# Minibinder substitutions against a helix-turn-helix transcriptional regulator

The target is a helix-turn-helix transcriptional regulator from Eubacteriales, or possibly one domain of it.

Target sequence: MVCSLKQFGKRVRRRRTDLGIKQKELAAKINISNNHLSNIENGKAVPSFFTFLDICSALNVNPSYLIDGSIYSIESEIAEKLNKKSEEDKKKISKIIDAFPDK

Starting binder: SEEERKKLARKIIKALVIKQKKVEEIIENAEGEDAEEIKKIGKIIAFALLFIMYLILKAFGEENLKELKNEFDN

Structure prediction before any mutation:
């Protein structure tokens, strides 16, 4: 299944906003114009391979995150949210999960 | 060997990067009556090339991403 350019752009925007990075900040970090990054995020431009690699590095994701989309599962989203929590909070969350019935 | 397969993958990716650059030049230079259709087709091809390069990286190890980028930057 081929990922659409529009879906790719949405994943770039979502990851950027999840990290709290402003569009201007990311564009400066990867050395492209603000308009070019906006076009990439809106599915109007295709990044060069080098820009694609820079995006992956700046957003701390593997290429599969942006192109494949399989890591956008609910499990992957939960894992990312847990990664931001302290070890103490992870332990509390684990107990809450245990309170839910198994299928 | 695995090292020989990785060297081949990098060589193929380098060739595909050149092809993508040429497609982007066609998109940027598109003028006249057919410019919008040329840009539309060019974007499809450029994204397909990016997707192919991603598949090659996936098949031969995404952990080489930083090394590969350093080779292209030098």
């Amino acid at each position: 299944m081929v990922c659409s350019l529009k879906q790719f752009g949405k994943r770039v925007r979502r990851r950027r906003t999840d990290l709290g990075i402003k569009q201007k900040e990311l564009a400066a970090k990867i050395n492209i114009s603000n308009n070019h990054l906006s076009n990439i995020e809106n599915g109007k431009a295709v990044p060069s391979f080098f820009t694609f690699l820079d995006i992956c590095s700046a957003l701390n994701v593997n290429p599969s995150y942006l192109i494949d989309g399989s890591i956008y599962s609910i499990e992957s989203e939960i894992a990312e949210k847990l990664n931001k929590k302290s070890e103490e909070d992870k332990k509390k969350i684990s107990k809450i999960i245990d309170a839910f019935p198994d299928k | 060997s695995e090292e020989e397969r990785k060297k081949l993958a990098r060589k193929i990716i380098k060739a595909l990067v050149i092809k993508q650059k040429k497609v982007e030049e066609i998109i940027e230079n598109a003028e006249g009556e057919d410019a919008e259709e040329i840009k539309k087709i060019g974007k499809i091809i450029a994204f397909a090339l990016l997707f192919i390069m991603y598949l090659i990286l996936k098949a031969f190890g995404e952990e080489n991403l930083k090394e590969l980028k350093n080779e292209f930057d030098n």

All structures and binding effects described here are computed, and none is measured.

## Helix 2 of the binder

If the binder carries F47Y and E62D, predicted binding stays about level. Binder Phe47 lies against target Cys3, Ser4, Leu5, Phe8 and Val46. Tyrosine keeps much of this packing and hydrogen-bonds to the Cys3 backbone, reaching Val2 but losing Phe8. Binder Glu62, in a loop, only grazes the target, and aspartate makes no lasting contact. Binder Lys43 also loses its hydrogen bond to the target Lys44 backbone, so gains and losses may cancel. The starting design remains the parent, the best design so far.

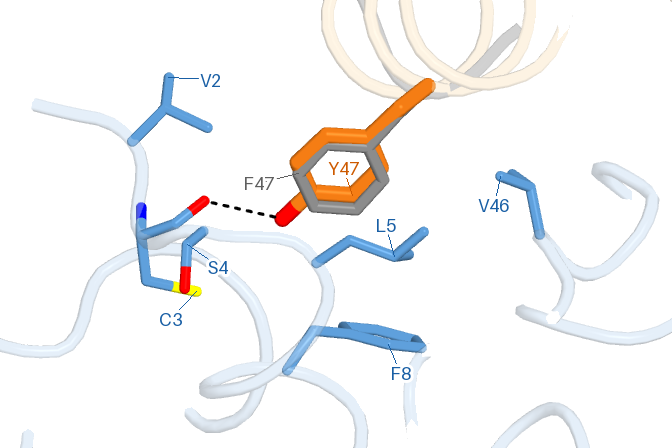
F47Y near target Cys3, Leu5, Phe8 and Val46, with the old side chain gray, the new one orange and target residues blue. In every panel, a dashed line is a polar contact in that particular model; some don't hold up in repeat predictions, and the text doesn't count them.

F47Q on its own pushes predicted binding downward. The candidate cannot be placed reliably on the target. Since tyrosine is tolerated here, the likely problem is that flexible, polar glutamine cannot replace an aromatic ring against target Leu5 and Val46.

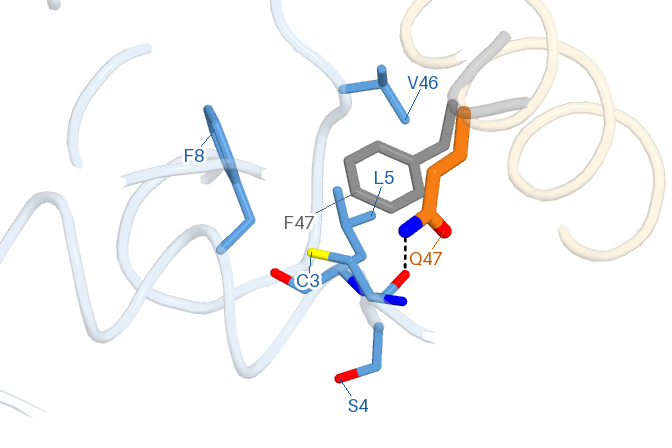
F47Q with target Cys3, Ser4, Leu5, Phe8 and Val46.

With M53Y and Y54Q in place, the binder is predicted to bind far worse, and its position becomes uncertain. In the parent, binder Met53 contacts target Phe49, while binder Tyr54 covers target Pro63, Ser64 and Ile67 and hydrogen-bonds to Asp68. Crowding at position 53 or loss of the ring at 54 could be responsible.

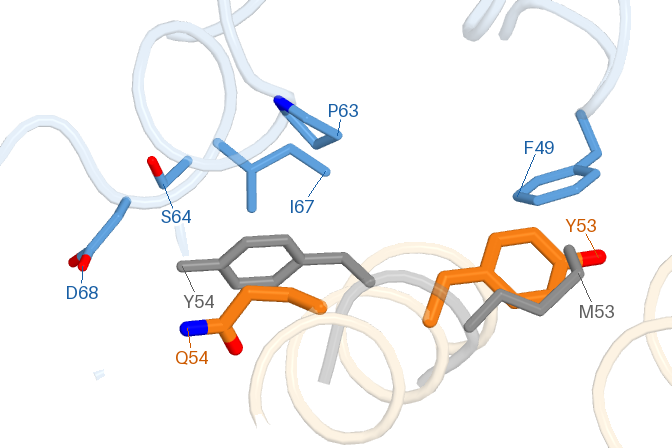
M53Y and Y54Q laid onto the parent's pose, with target Phe49, Pro63, Ser64, Ile67 and Asp68.

## The surfaces around target Phe49 and Ile67

Relative to the parent, V17K with E62M gives weaker predicted binding. Lysine at position 17 in helix 1 still reaches target Phe49 and Phe50, as valine does, while Met62 has no stable contact. The binder shifts, its Gln20 leaves target Ser48, and its Leu65 gains target Cys56. A charge beside these aromatic rings is a plausible cost, although V17K is not tested alone.

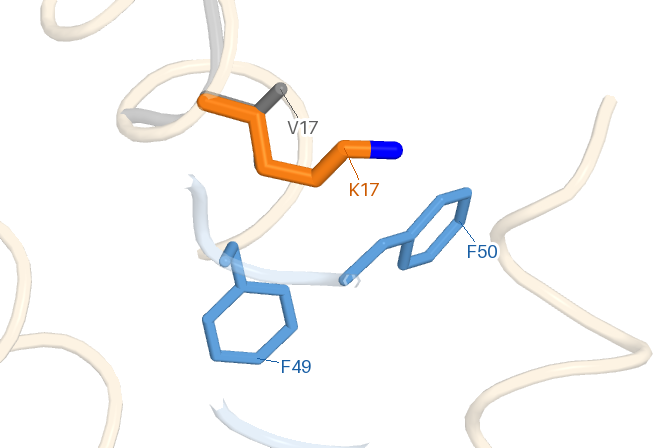
V17K beside target Phe49 and Phe50, with the parent laid onto the new pose.

The binder is next altered by L50D, and its predicted grip loosens greatly. Binder Leu50, in helix 2, sits among target Pro47, Phe49 and Phe52, whereas the aspartate candidate has no dependable binding geometry. Burying a carboxylate there would probably strip away its water without offering a compensating partner.

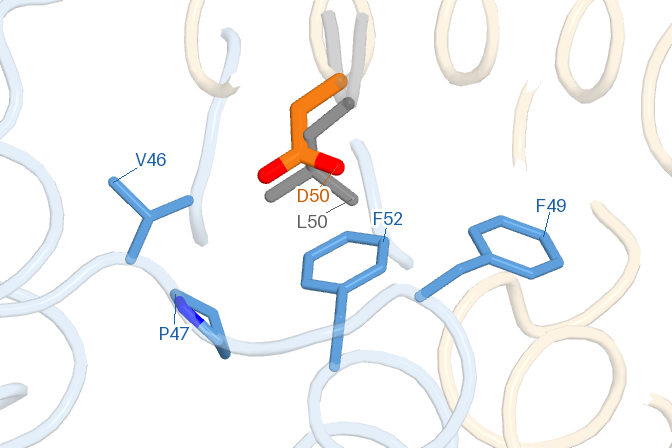
L50D laid onto the parent's pose, with target Val46, Pro47, Phe49 and Phe52.

If K21F and L50M are introduced, predicted binding barely moves. Binder Met50 keeps target Pro47 and Phe52 and trades Phe49 for Phe8 and Ile67, suggesting that the site accepts another flexible hydrophobic side chain. In helix 1, Phe21 just brushes target Ser48, where lysine has no regular contact. Binder Tyr54 and Lys58 both lose their polar links to target Asp68, which therefore seem dispensable.

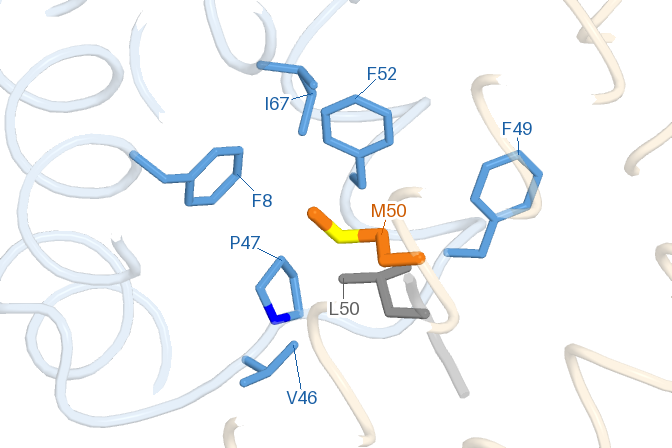
L50M among target Phe8, Pro47, Phe49, Phe52 and Ile67.

Together, I13V, F51L and E62D move predicted binding in neither direction. Binder Val13 in helix 1 preserves the contact with target Phe49, and Leu51 in helix 2 preserves that with target Ile67. Asp62 again stays clear of the target. Somewhat smaller hydrophobic residues appear sufficient at positions 13 and 51.

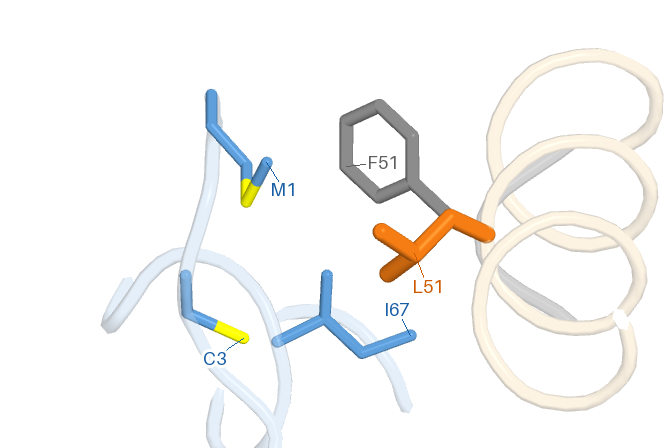
F51L with target Met1, Cys3 and Ile67.

With L68I in place, the binder is expected to bind about as well as the parent. Binder Leu68 in helix 3 touches target Phe49, and isoleucine gives up that contact, which suggests it contributes little.

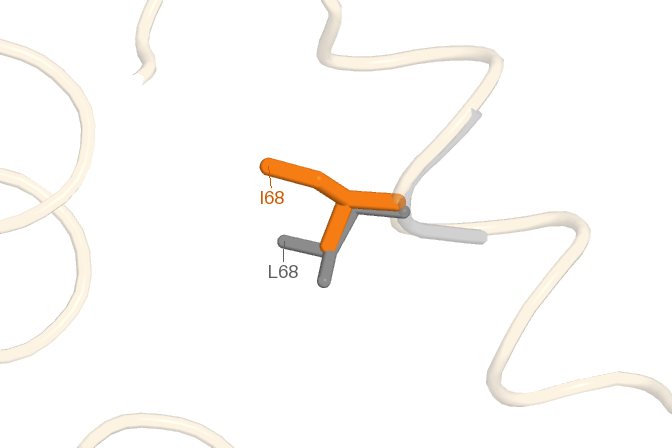
L68I with the parent laid onto the new pose and no target residue near enough to draw.

Against the parent, the combination of F47I, Y54F and E62K is predicted to be far worse. No trustworthy complex emerges. Isoleucine removes the ring facing target Leu5 and Phe8, phenylalanine removes the hydroxyl directed at target Asp68, and lysine reverses a loop charge. The loss of the ring echoes F47Q, but the effects cannot be separated.

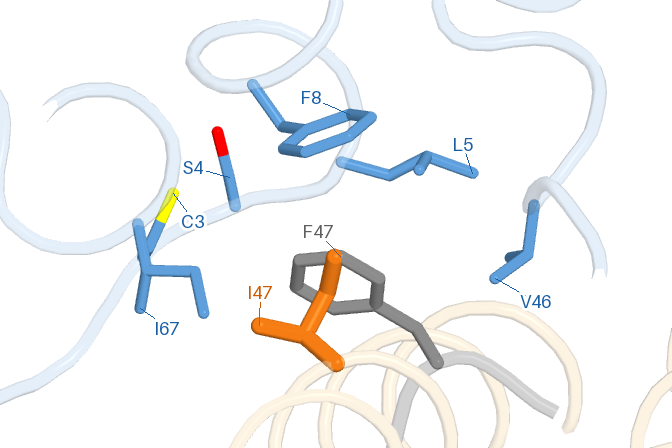
F47I with target Cys3, Leu5, Phe8, Val46 and Ile67.

The binder is changed by Y54R and K69H, and its modelled hold weakens sharply, leaving its placement unresolved. Arginine could in principle pair with target Asp68, but may cover Pro63 and Ile67 less well than tyrosine. Histidine, shorter and mostly neutral, is unlikely to sustain the salt bridge from binder Lys69 in helix 3 to target Asp54. Either substitution could account for the decline.

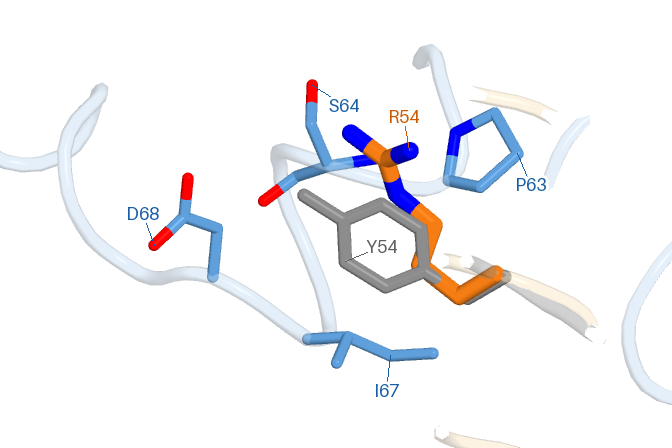
Y54R laid onto the parent's pose, with target Pro63, Ser64, Ile67 and Asp68.

If M53V, L57A and E62I are combined, predicted binding goes down. Binder Val53 still meets target Phe49, but Ala57 loses the contact leucine makes with that ring, and Ile62 does not engage the target. The binder shifts, breaking its Ile13 contact with target Phe49, its Leu50 contact with Pro47 and its Tyr54 hydrogen bond to Asp68. Trimming neighboring side chains on helix 2 may leave Phe49 poorly enclosed. The starting design is still the parent.

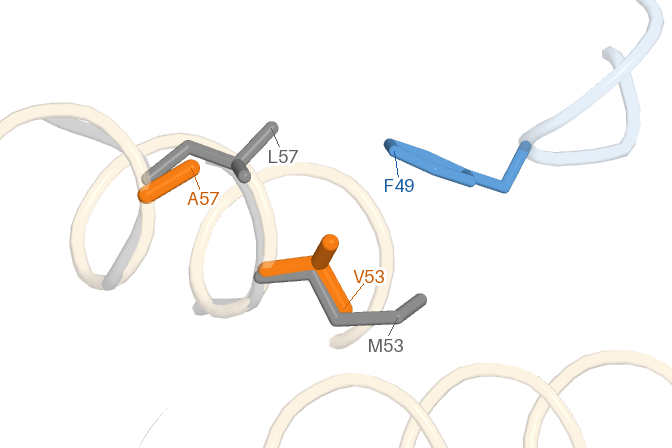
M53V and L57A beside target Phe49, with the parent laid onto the new pose.

## Helix 3 and target Phe50

F51Y and K69R together push predicted binding upward. Binder Tyr51 rests on target Ile67, as phenylalanine does. Binder Arg69 retains the salt bridge to target Asp54, and also lies against target Phe50 and hydrogen-bonds to its backbone. Arginine's broad guanidinium group suits this mixed acidic and aromatic site, though neither substitution is isolated. This candidate becomes the parent.

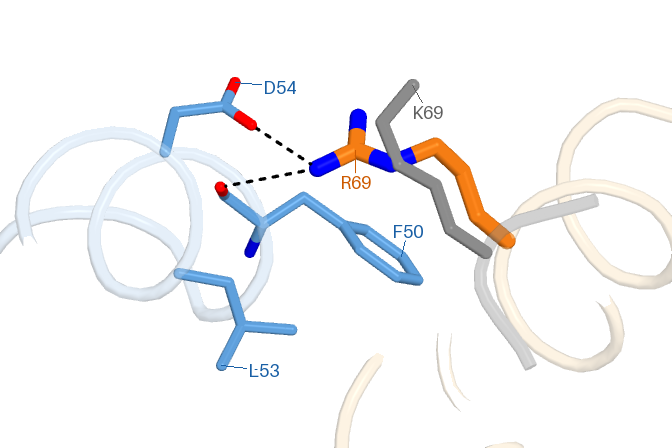
K69R with target Phe50, Leu53 and Asp54, with the previous parent laid onto the new pose.

With L68V, F72V and D73E in helix 3, the binder is predicted to bind better. Binder Leu68 contacts target Phe50 in this parent, and valine does the same. Val72 lacks phenylalanine's steady contact with that ring, Glu73 only skims it, and binder Arg69 loses its backbone hydrogen bond. These contacts do not explain the gain. All three substitutions are carried forward.

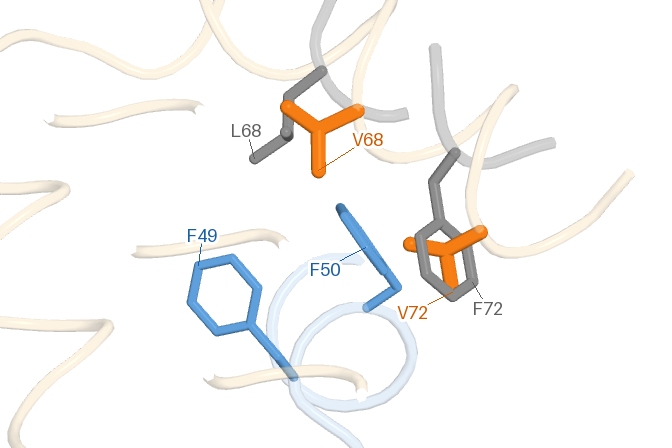
L68V and F72V near target Phe49 and Phe50.

## The ends of the helix 2 contact face

Compared with the new parent, K58E gives stronger predicted binding. Binder Lys58, which forms a salt bridge with target Asp68 in the starting design, by now hardly reaches it, and glutamate makes no persistent contact. Elsewhere, binder Tyr51 gains a hydrogen bond to the backbone of target Met1. The benefit may thus be indirect, with little salt bridge left to lose. K58E is retained.

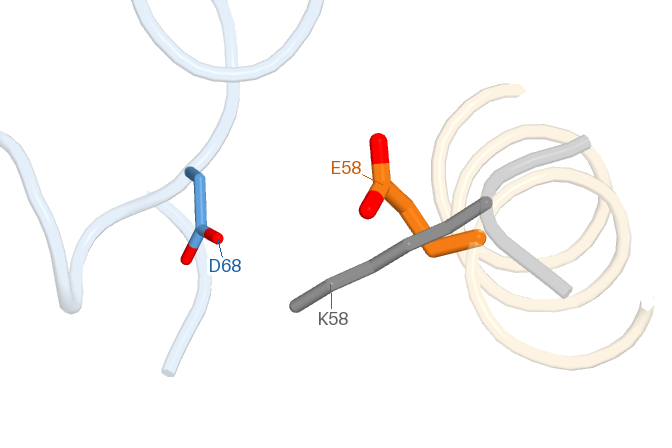
K58E and target Asp68.

The binder is then altered by K43R and N64G, and its predicted grip tightens. Binder Lys43 hydrogen-bonds to the backbone of target Lys44, whereas arginine lies along target Leu5, Lys44 and Val46. Loop position 64 makes no steady contact as either residue. Broader packing by arginine could explain the gain, although glycine may also ease the loop's conformation. Both substitutions pass into the parent.

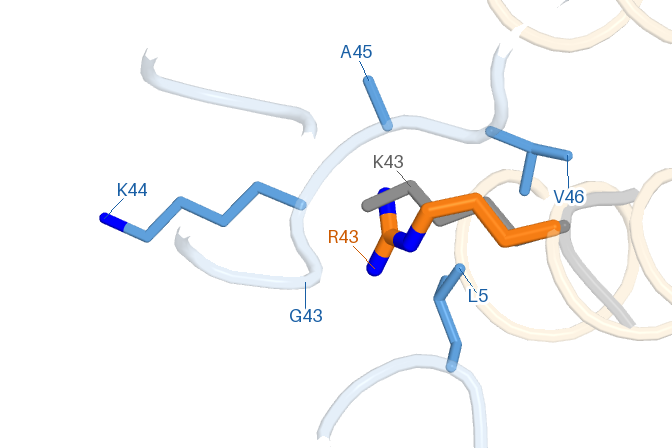
K43R with target Leu5, Gly43, Lys44, Ala45 and Val46.

If R43P, F47M and E73L are made, predicted binding falls steeply. Binder Pro43 only grazes target Leu5 and Val46, and proline may distort helix 2. Binder Met47 keeps target Leu5, Phe8 and Val46 but loses Val2, Cys3, Ser4 and Ile67. Leu73 gives up a faint contact with target Phe50, while binder Leu50 and Leu65 lose target Pro47 and Phe49, respectively. The damage probably centers on helix 2, and the candidate is not kept.

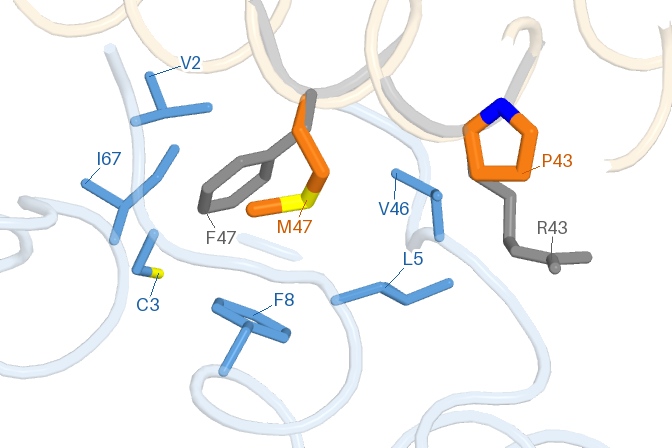
R43P and F47M with the parent laid onto the new pose, near target Val2, Cys3, Leu5, Phe8, Val46 and Ile67.

## The interface as a whole

The best design carries K43R, F51Y, K58E, N64G, L68V, K69R, F72V and D73E. It is predicted to bind far better than the starting design, with a confidently modelled interface in which binder Val72 does contact target Phe50.

Final binder: SEEERKKLARKIIKALVIKQKKVEEIIENAEGEDAEEIKKIGRIIAFALLYIMYLILEAFGEEGLKEVRNEVEN

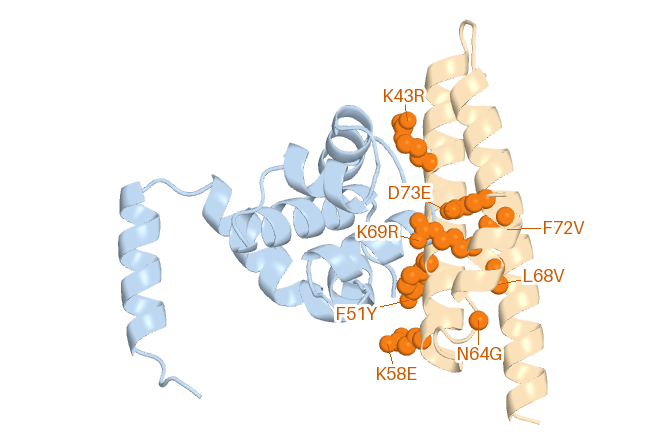
The final complex, with the target pale blue, the binder pale orange and side chains that differ from the start as orange spheres.

The predictions favor a largely hydrophobic face centered on binder helix 2. Position 47 appears to need an aromatic ring against the target's N-terminal residues and Val46, and position 50 a leucine or methionine near target Pro47 and Phe52. Tyrosine is the safest choice at 54, over target Pro63 and Ile67, although its replacements are tested only in combination. Binder Ile13, Val17, Met53, Leu57 and Leu65 surround target Phe49, with Gln20 hydrogen-bonding to the adjacent target backbone.

At the margins, the favored design uses Arg43 along target Leu5 and Val46, Tyr51 near target Met1 and Ile67, and Arg69 between target Phe50 and Asp54. Valines suffice at binder positions 68 and 72, and Glu58 is preferred to lysine despite the nearby target Asp68. The predictions argue most directly against glutamine at 47 and aspartate at 50. With less certainty, they also disfavor lysine at 17, proline at 43, histidine at 69, and shrinking positions 53 and 57 together.